# Swapping side chains on a minibinder for a DUF2004 protein

The starting design was a 67-residue minibinder that laid one of its strands alongside a strand of its target, a DUF2004 domain-containing protein from Bacteroidota. All structures and effects on binding here are a prediction model's plausible guesses, and none was measured.

Target sequence, possibly one domain of the protein: MHAKIRIIKKELAEDNLSVLFDIGIIEKTMPAEFSLEEPGLSIENYNALLQKGEETLEILYYKNEIERIKEEISIEITESAYEGDFRTEEYANLVKDLFVSGFHFFEEDIIIVFMAPEIFSNNTINVQLDYLLEIQDLSIEWWS

Starting binder: LSEEEERNAVLRVEIPLPRGGIITVLVDKDGNISVEKEGINPDFEVEVEASGNSVVVTLRRREERRR

Here is the predicted structure of the unmutated complex.
Amino acid sequence: MHAKIRIIKKELAEDNLSVLFDIGIIEKTMPAEFSLEEPGLSIENYNALLQKGEETLEILYYKNEIERIKEEISIEITESAYEGDFRTEEYANLVKDLFVSGFHFFEEDIIIVFMAPEIFSNNTINVQLDYLLEIQDLSIEWWS
Amino acid sequence: LSEEEERNAVLRVEIPLPRGGIITVLVDKDGNISVEKEGINPDFEVEVEASGNSVVVTLRRREERRR
């Protein structure tokens, strides 16, 4: 029996738990980080947060919430650059270019890390959500 | 941005936005951050953080009725 969301690997680090998921519907693996307010001393300390993360991933991918989030952030990013008429071309290009590169799960919120390499080279787009999957913040991170 | 800020910067990052907006971030040797915005919708606030390896620009829509 194949679960919709499977944990492939868990690796305990000093500050967090690193996890690799297999997400069946997209036939891809997806890295995620899990952080507690105080770093856990063992993998078992993360079990409750892992369950929240698995449930969230199921909603995101099996209930198509990822596409809603992509559309919402594309609107915000496109509108941030000029007052006036929304241009359908820029919005559609951004929606198509966005893909998820990873997740960070915290006790009270989630960061979805997107990339949009054709439009935002050398950047990630970080989306903070609560556990109701409502967008709280949107940032663009440049890496050296 | 002043000419002094440009001369003193050790890091200069431009983040181009769709529709031609640009956010320019300068970081000096002491870690002070200077930000220039061009073509940015005034309904949005821009917050900037920098560390040694990254610059993070947060976009937030202003809440008129909460101010």
């Amino acid at each position: 029996m194949h679960a919709k969301i499977r944990i492939i690997k868990k690796e305990l680090a000093e500050d967090n738990l690193s996890v690799l998921f297999d997400i069946g519907i997209i036939e891809k693996t997806m890295p995620a980080e899990f952080s507690l307010e105080e770093p856990g001393l063992s993998i078992e300390n993360y079990n409750a947060l892992l369950q929240k993360g698995e449930e969230t991933l199921e909603i995101l991918y099996y209930k198509n919430e990822i596409e809603r989030i992509k559309e919402e952030i594309s609107i915000e990013i496109t509108e941030s650059a000029y007052e006036g008429d929304f241009r359908t071309e820029e919005y559609a290009n951004l929606v198509k270019d966005l893909f998820v590169s990873g997740f960070h799960f915290f006790e009270e919120d989630i960061i979805i890390v997107f990339m949009a390499p054709e439009i935002f080279s050398n950047n990630t787009i970080n989306v903070q959500l609560d556990y109701l999957l409502e967008i709280q913040d949107l940032s663009i991170e440049w890496w050296s | 941005l002043s000419e002094e800020e440009e001369r003193n910067a050790v890091l200069r990052v431009e983040i181009p936005l769709p529709r031609g907006g640009i956010i320019t971030v300068l970081v000096d040797k002491d870690g002070n951050i200077s930000v220039e915005k061009e073509g940015i919708n005034p309904d949005f606030e821009v917050e900037v953080e920098a560390s040694g390896n990254s610059v993070v620009v947060t976009l937030r829509r202003r809440e008129e009725r909460r101010r």

On the binder's fifth strand, V55, V57 and L59 made backbone hydrogen bonds with target W142, I140 and L138. On its first strand, L11 and V13 rested against target W142, I15 against I140, and L17 against F120. Binder N41, F44 and R61 met an acidic target helix bearing E76, E79 and S80.

## S54R

The first variant, S54R, came out ahead of the starting design in the prediction. On the pairing strand, the serine had hydrogen-bonded to target E141. Arginine made that a salt bridge and also lay against target W143, so both its charge and its reach probably helped. Elsewhere, binder P18 picked up target I119, and binder D43 no longer sat near the like charge of target E83. The swap was carried forward.

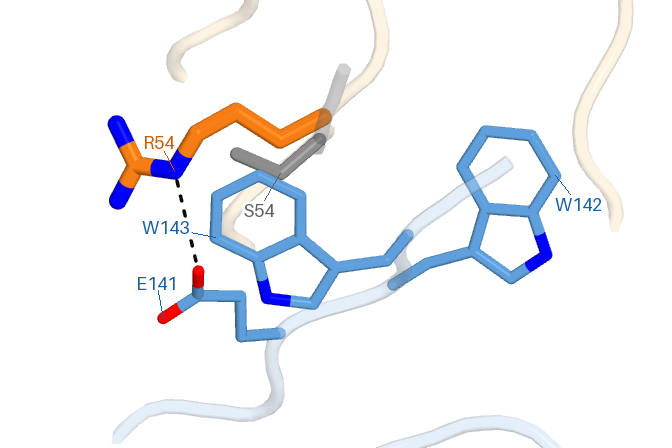
S54R, with the old side chain in gray, the new one in orange, and target E141, W142 and W143 in blue. Throughout, dashed lines are the polar contacts of just the one model drawn; only those that persist from model to model count as bonds in the text.

## V55I

One residue along, V55I fell behind the running best in the prediction and was dropped. Isoleucine kept both the backbone hydrogen bond and the packing that valine had made with target W142. The contacts did not explain the loss, though the extra carbon may have fitted poorly beside the ring.

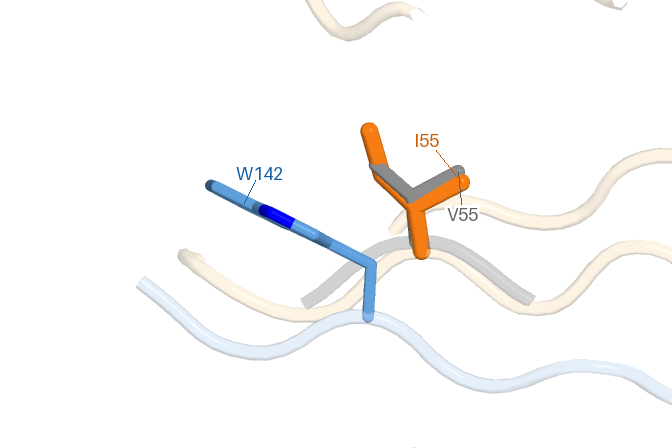
V55I beside target W142.

## D43K/F44Y

The prediction put D43K/F44Y far behind, and neither swap was kept. Loop position 43 had no lasting contact with the target as either residue. On the fourth strand, tyrosine retained the phenylalanine's packing against target E76, E79 and S80 and added hydrogen bonds to both glutamates. However, binder R61 lost its salt bridge to E76, while binder R19 and P42 stopped packing against target Y82 and E83. Those losses may have outweighed the new bonds.

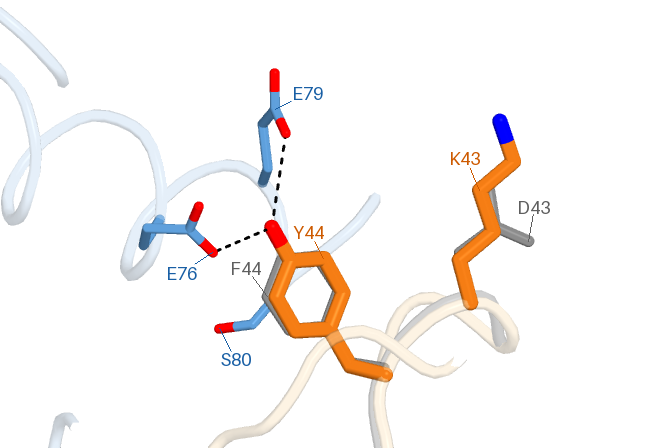
D43K/F44Y with target E76, E79 and S80.

## F44Y

On its own, F44Y came out behind in the prediction and was set aside. The tyrosine again hydrogen-bonded to target E76 and E79, but no longer packed against E76. Glutamates are already well solvated by water, so bonding to them may have gained little. The milder loss suggested that D43K had added to the damage in the pair.

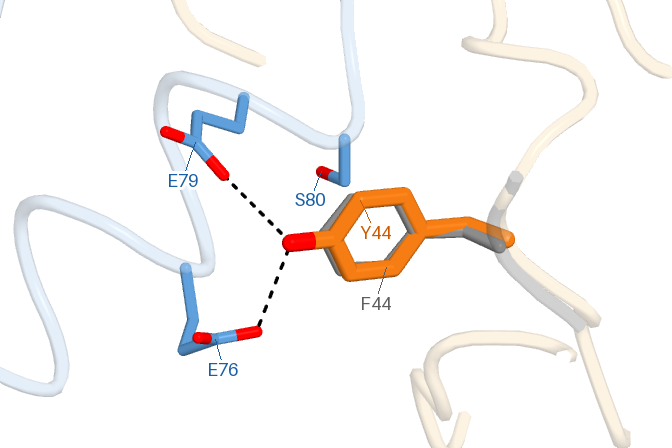
F44Y with target E76, E79 and S80.

## G21A

G21A moved ahead in the prediction and joined S54R in the running best. The glycine, on the binder's second strand, had only grazed target A81, whereas alanine set a methyl group against it, plausibly filling a small nonpolar gap. Binder I15 also gained packing with target I140, and binder R19 a salt bridge with target E90. In exchange, binder L17 lost contact with A81, and P18 with target I119 and F120, so the benefit may have involved a wider resettling.

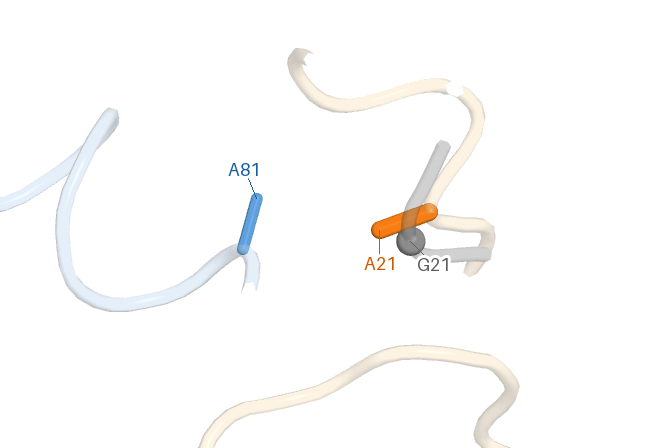
G21A beside target A81.

## L17A/F44L

With L17A/F44L, the design landed far behind in the prediction, and the pair was discarded. Binder L17 had leaned on target F120, and F44 on the acidic helix. The variant could not be placed reliably on the target, leaving no new contacts to read. Shrinking two hydrophobic side chains probably removed too much support, but their shares could not be separated.

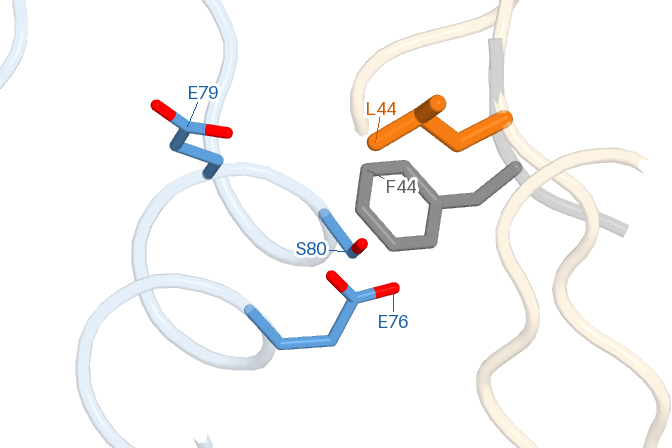
The F44L swap with target E76, E79 and S80.

## V56T

V56T came out about level with the running best in the prediction and was not retained. On the pairing strand, valine had packed against target E141, while the similarly shaped but more polar threonine only skimmed S139, I140 and E141. Binder T58 gained a hydrogen bond to target S139, perhaps offsetting the lost packing.

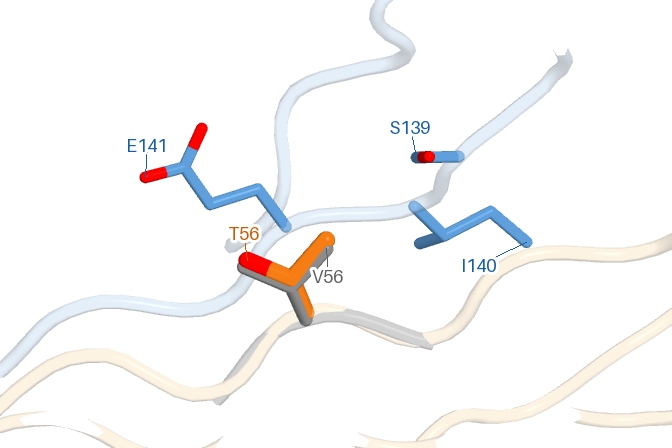
V56T with target S139, I140 and E141.

## P16R

The prediction hardly moved for P16R, so proline stayed. This first-strand residue had been in glancing contact with target I119, F120 and N123, and arginine merely brushed the first two. It formed no salt bridge, which may explain why the added charge made so little difference.

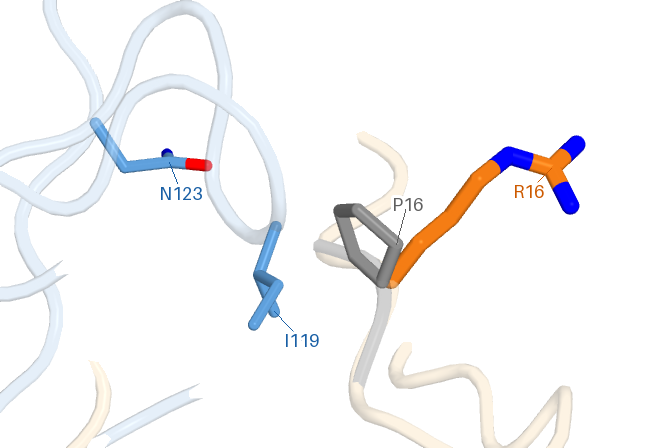
P16R with target I119 and N123.

## R61D

The charge reversal R61D came out behind in the prediction and was dropped. From the far end of the pairing strand, arginine had packed against target E76 and formed salt bridges with E76 and E79. Aspartate lost all of this and placed a negative charge near E79, while binder E64 now sat near E76. Attraction to the acidic helix had presumably turned into repulsion.

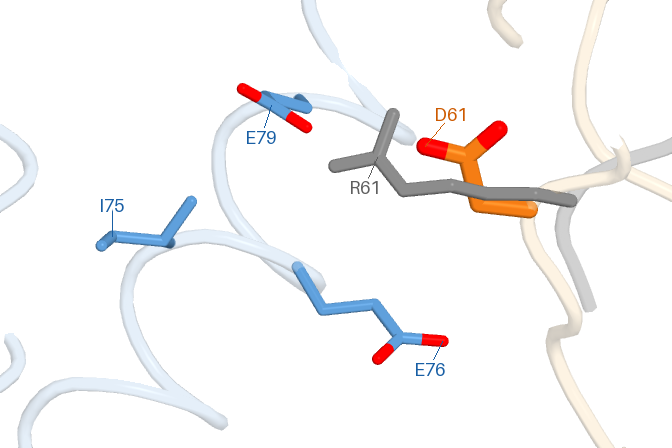
R61D with target I75, E76 and E79.

## R54K/R60H

R54K/R60H finished far behind in the prediction, and both arginines stayed. Lysine still lay against target E141 and W143 but lacked the salt bridge to E141. Histidine, shorter and mostly uncharged, scarcely reached target D137, the salt-bridge partner of R60. Losing charge pairs at both ends of the strand was the likely cause, though neither swap was tested alone.

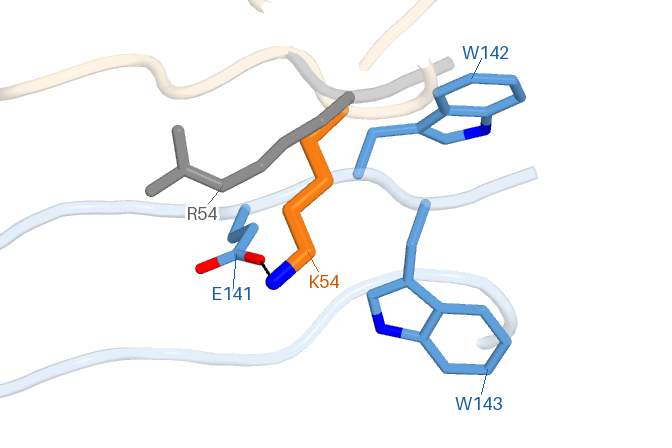
The R54K swap with target E141, W142 and W143.

## I15S/N53P

The variant I15S/N53P trailed far behind in the prediction and was discarded. Isoleucine had covered target I140, whereas serine touched W142 instead, and binder L11 lost its contact with that ring. In the loop before the pairing strand, proline kept backbone bonding to target S144 and packed against W143, but gave up the asparagine's side-chain hydrogen bond. Binder V57 and L59 gained some packing. A weakened hydrophobic cluster, a constrained loop or both could have been responsible.

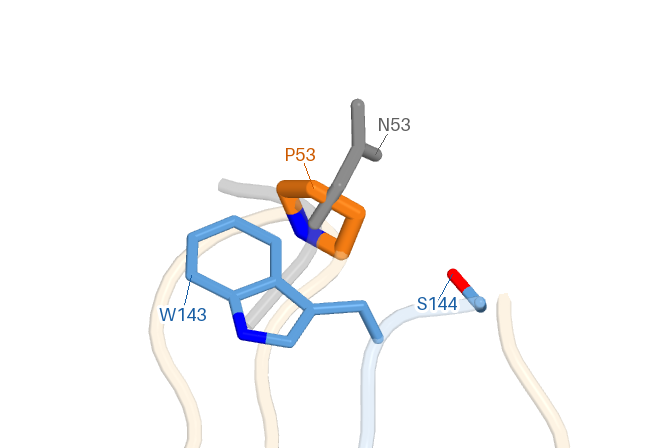
The N53P swap with target W143 and S144.

## N53Q

N53Q ran roughly even with the running best in the prediction and was not adopted. The longer glutamine still rested on target S144 but lost the asparagine's backbone and side-chain hydrogen bonds to it. These bonds, at the very end of the target chain, apparently counted for little.

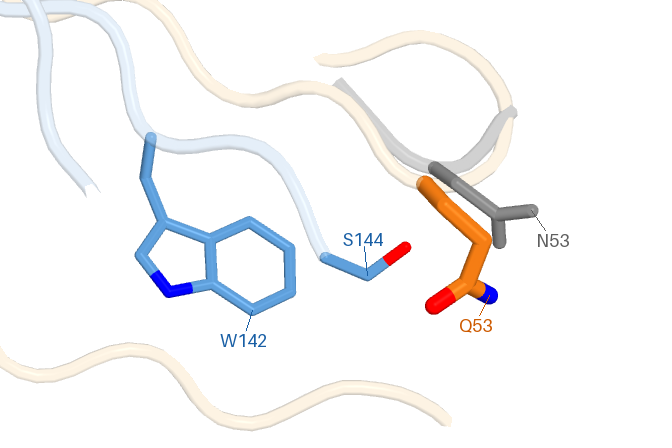
N53Q with target W142 and S144.

## V56A/L59M

The prediction left V56A/L59M far behind, and the running best stood. On the pairing strand, alanine still touched target E141, while methionine kept the backbone bond to L138 and added packing against S80. Binder R54 lost its packing against E141, although binder R19 and T58 gained hydrogen bonds. These modest shifts did not account for so large a loss or single out either swap.

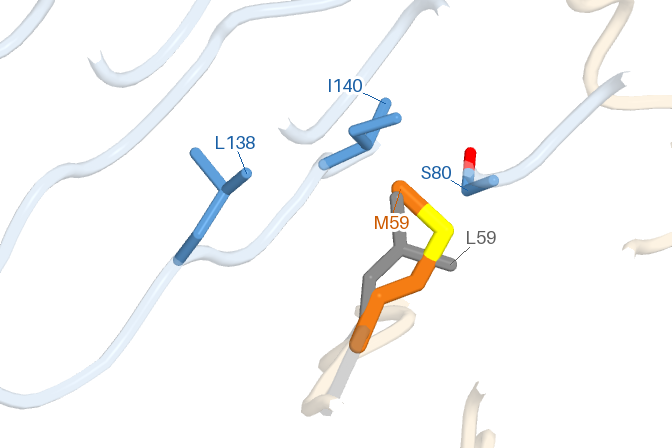
The L59M swap with target S80, L138 and I140.

## P16I

P16I was essentially a tie in the prediction and was not kept. Like proline, isoleucine made only slight contact with target I119 and F120, and it no longer grazed N123. A larger hydrophobic side chain seemed to find little to bury itself against here.

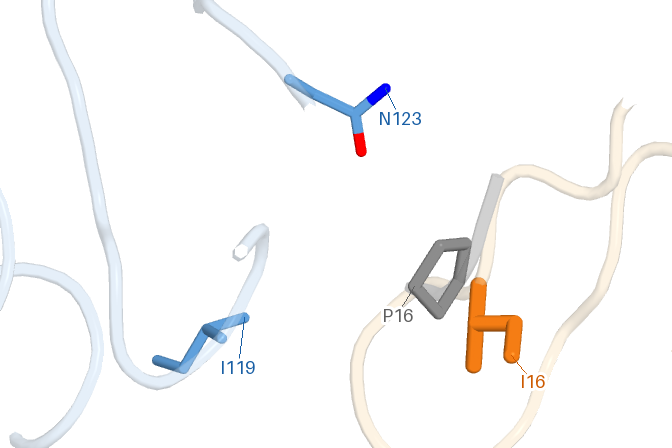
P16I with target I119 and N123.

## R60Q/R67K

R60Q/R67K came out behind in the prediction and was set aside. The neutral glutamine lost the salt bridge to target D137 and found no stable replacement. Position 67, at the binder's tail, had no persistent target contact before or after. The lost bridge was the more plausible cause, but no variant isolated it.

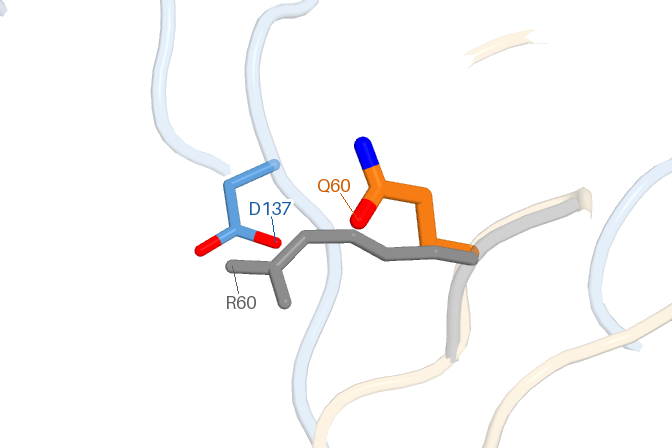
The R60Q swap beside target D137.

## V13A/P16R

V13A/P16R came out ahead in the prediction, and both first-strand swaps were kept. Alanine maintained the valine's contact with target W142, and binder I15 now reached that ring too. Arginine again only brushed target I119 and F120, while binder N53 kept just its backbone bond to target S144. Since P16R alone had been level, the smaller residue at 13 may have let the strand settle around W142. V13A was never tried alone, however, so the gain may have needed both.

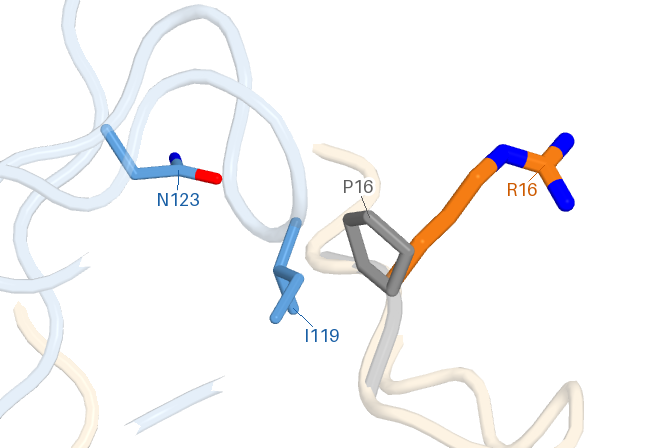
The P16R swap with target I119 and N123.

## V13A/P16R/G21A/S54R together

The overall best design carried these four swaps. It came out far ahead of the start in the prediction, with a confidently modelled interface.

Final binder: LSEEEERNAVLRAEIRLPRGAIITVLVDKDGNISVEKEGINPDFEVEVEASGNRVVVTLRRREERRR

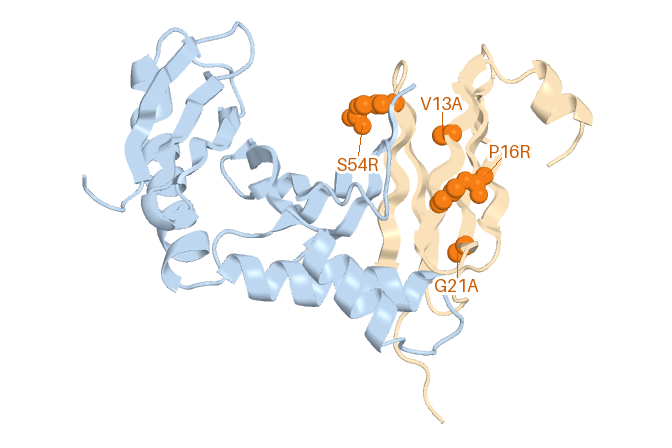
The whole final complex, with the target in pale blue, the binder in pale orange, and side chains that differ from the start as orange spheres.

## What this target wants from a binder

The predictions favored a strand paired through binder V55, V57 and L59, with arginines facing the target's acids: R54 to E141, R60 to D137, and R61 to E76 and E79. They also favored closely fitted nonpolar side chains, with binder L11, A13 and I15 around target W142, L17 on target F120, A21 on target A81, and F44 against the acidic helix. Binder position 16 tolerated quite different side chains, while 53 and 56 accepted conservative swaps.

The single swaps to avoid were an acid at 61, isoleucine at 55 and tyrosine at 44, despite its extra hydrogen bonds. Pairs that removed the salt bridge at 60 or shrank the hydrophobic residues at 15, 17 and 44 also fell behind in the prediction, as did V56A/L59M, though the blame within each pair remained uncertain.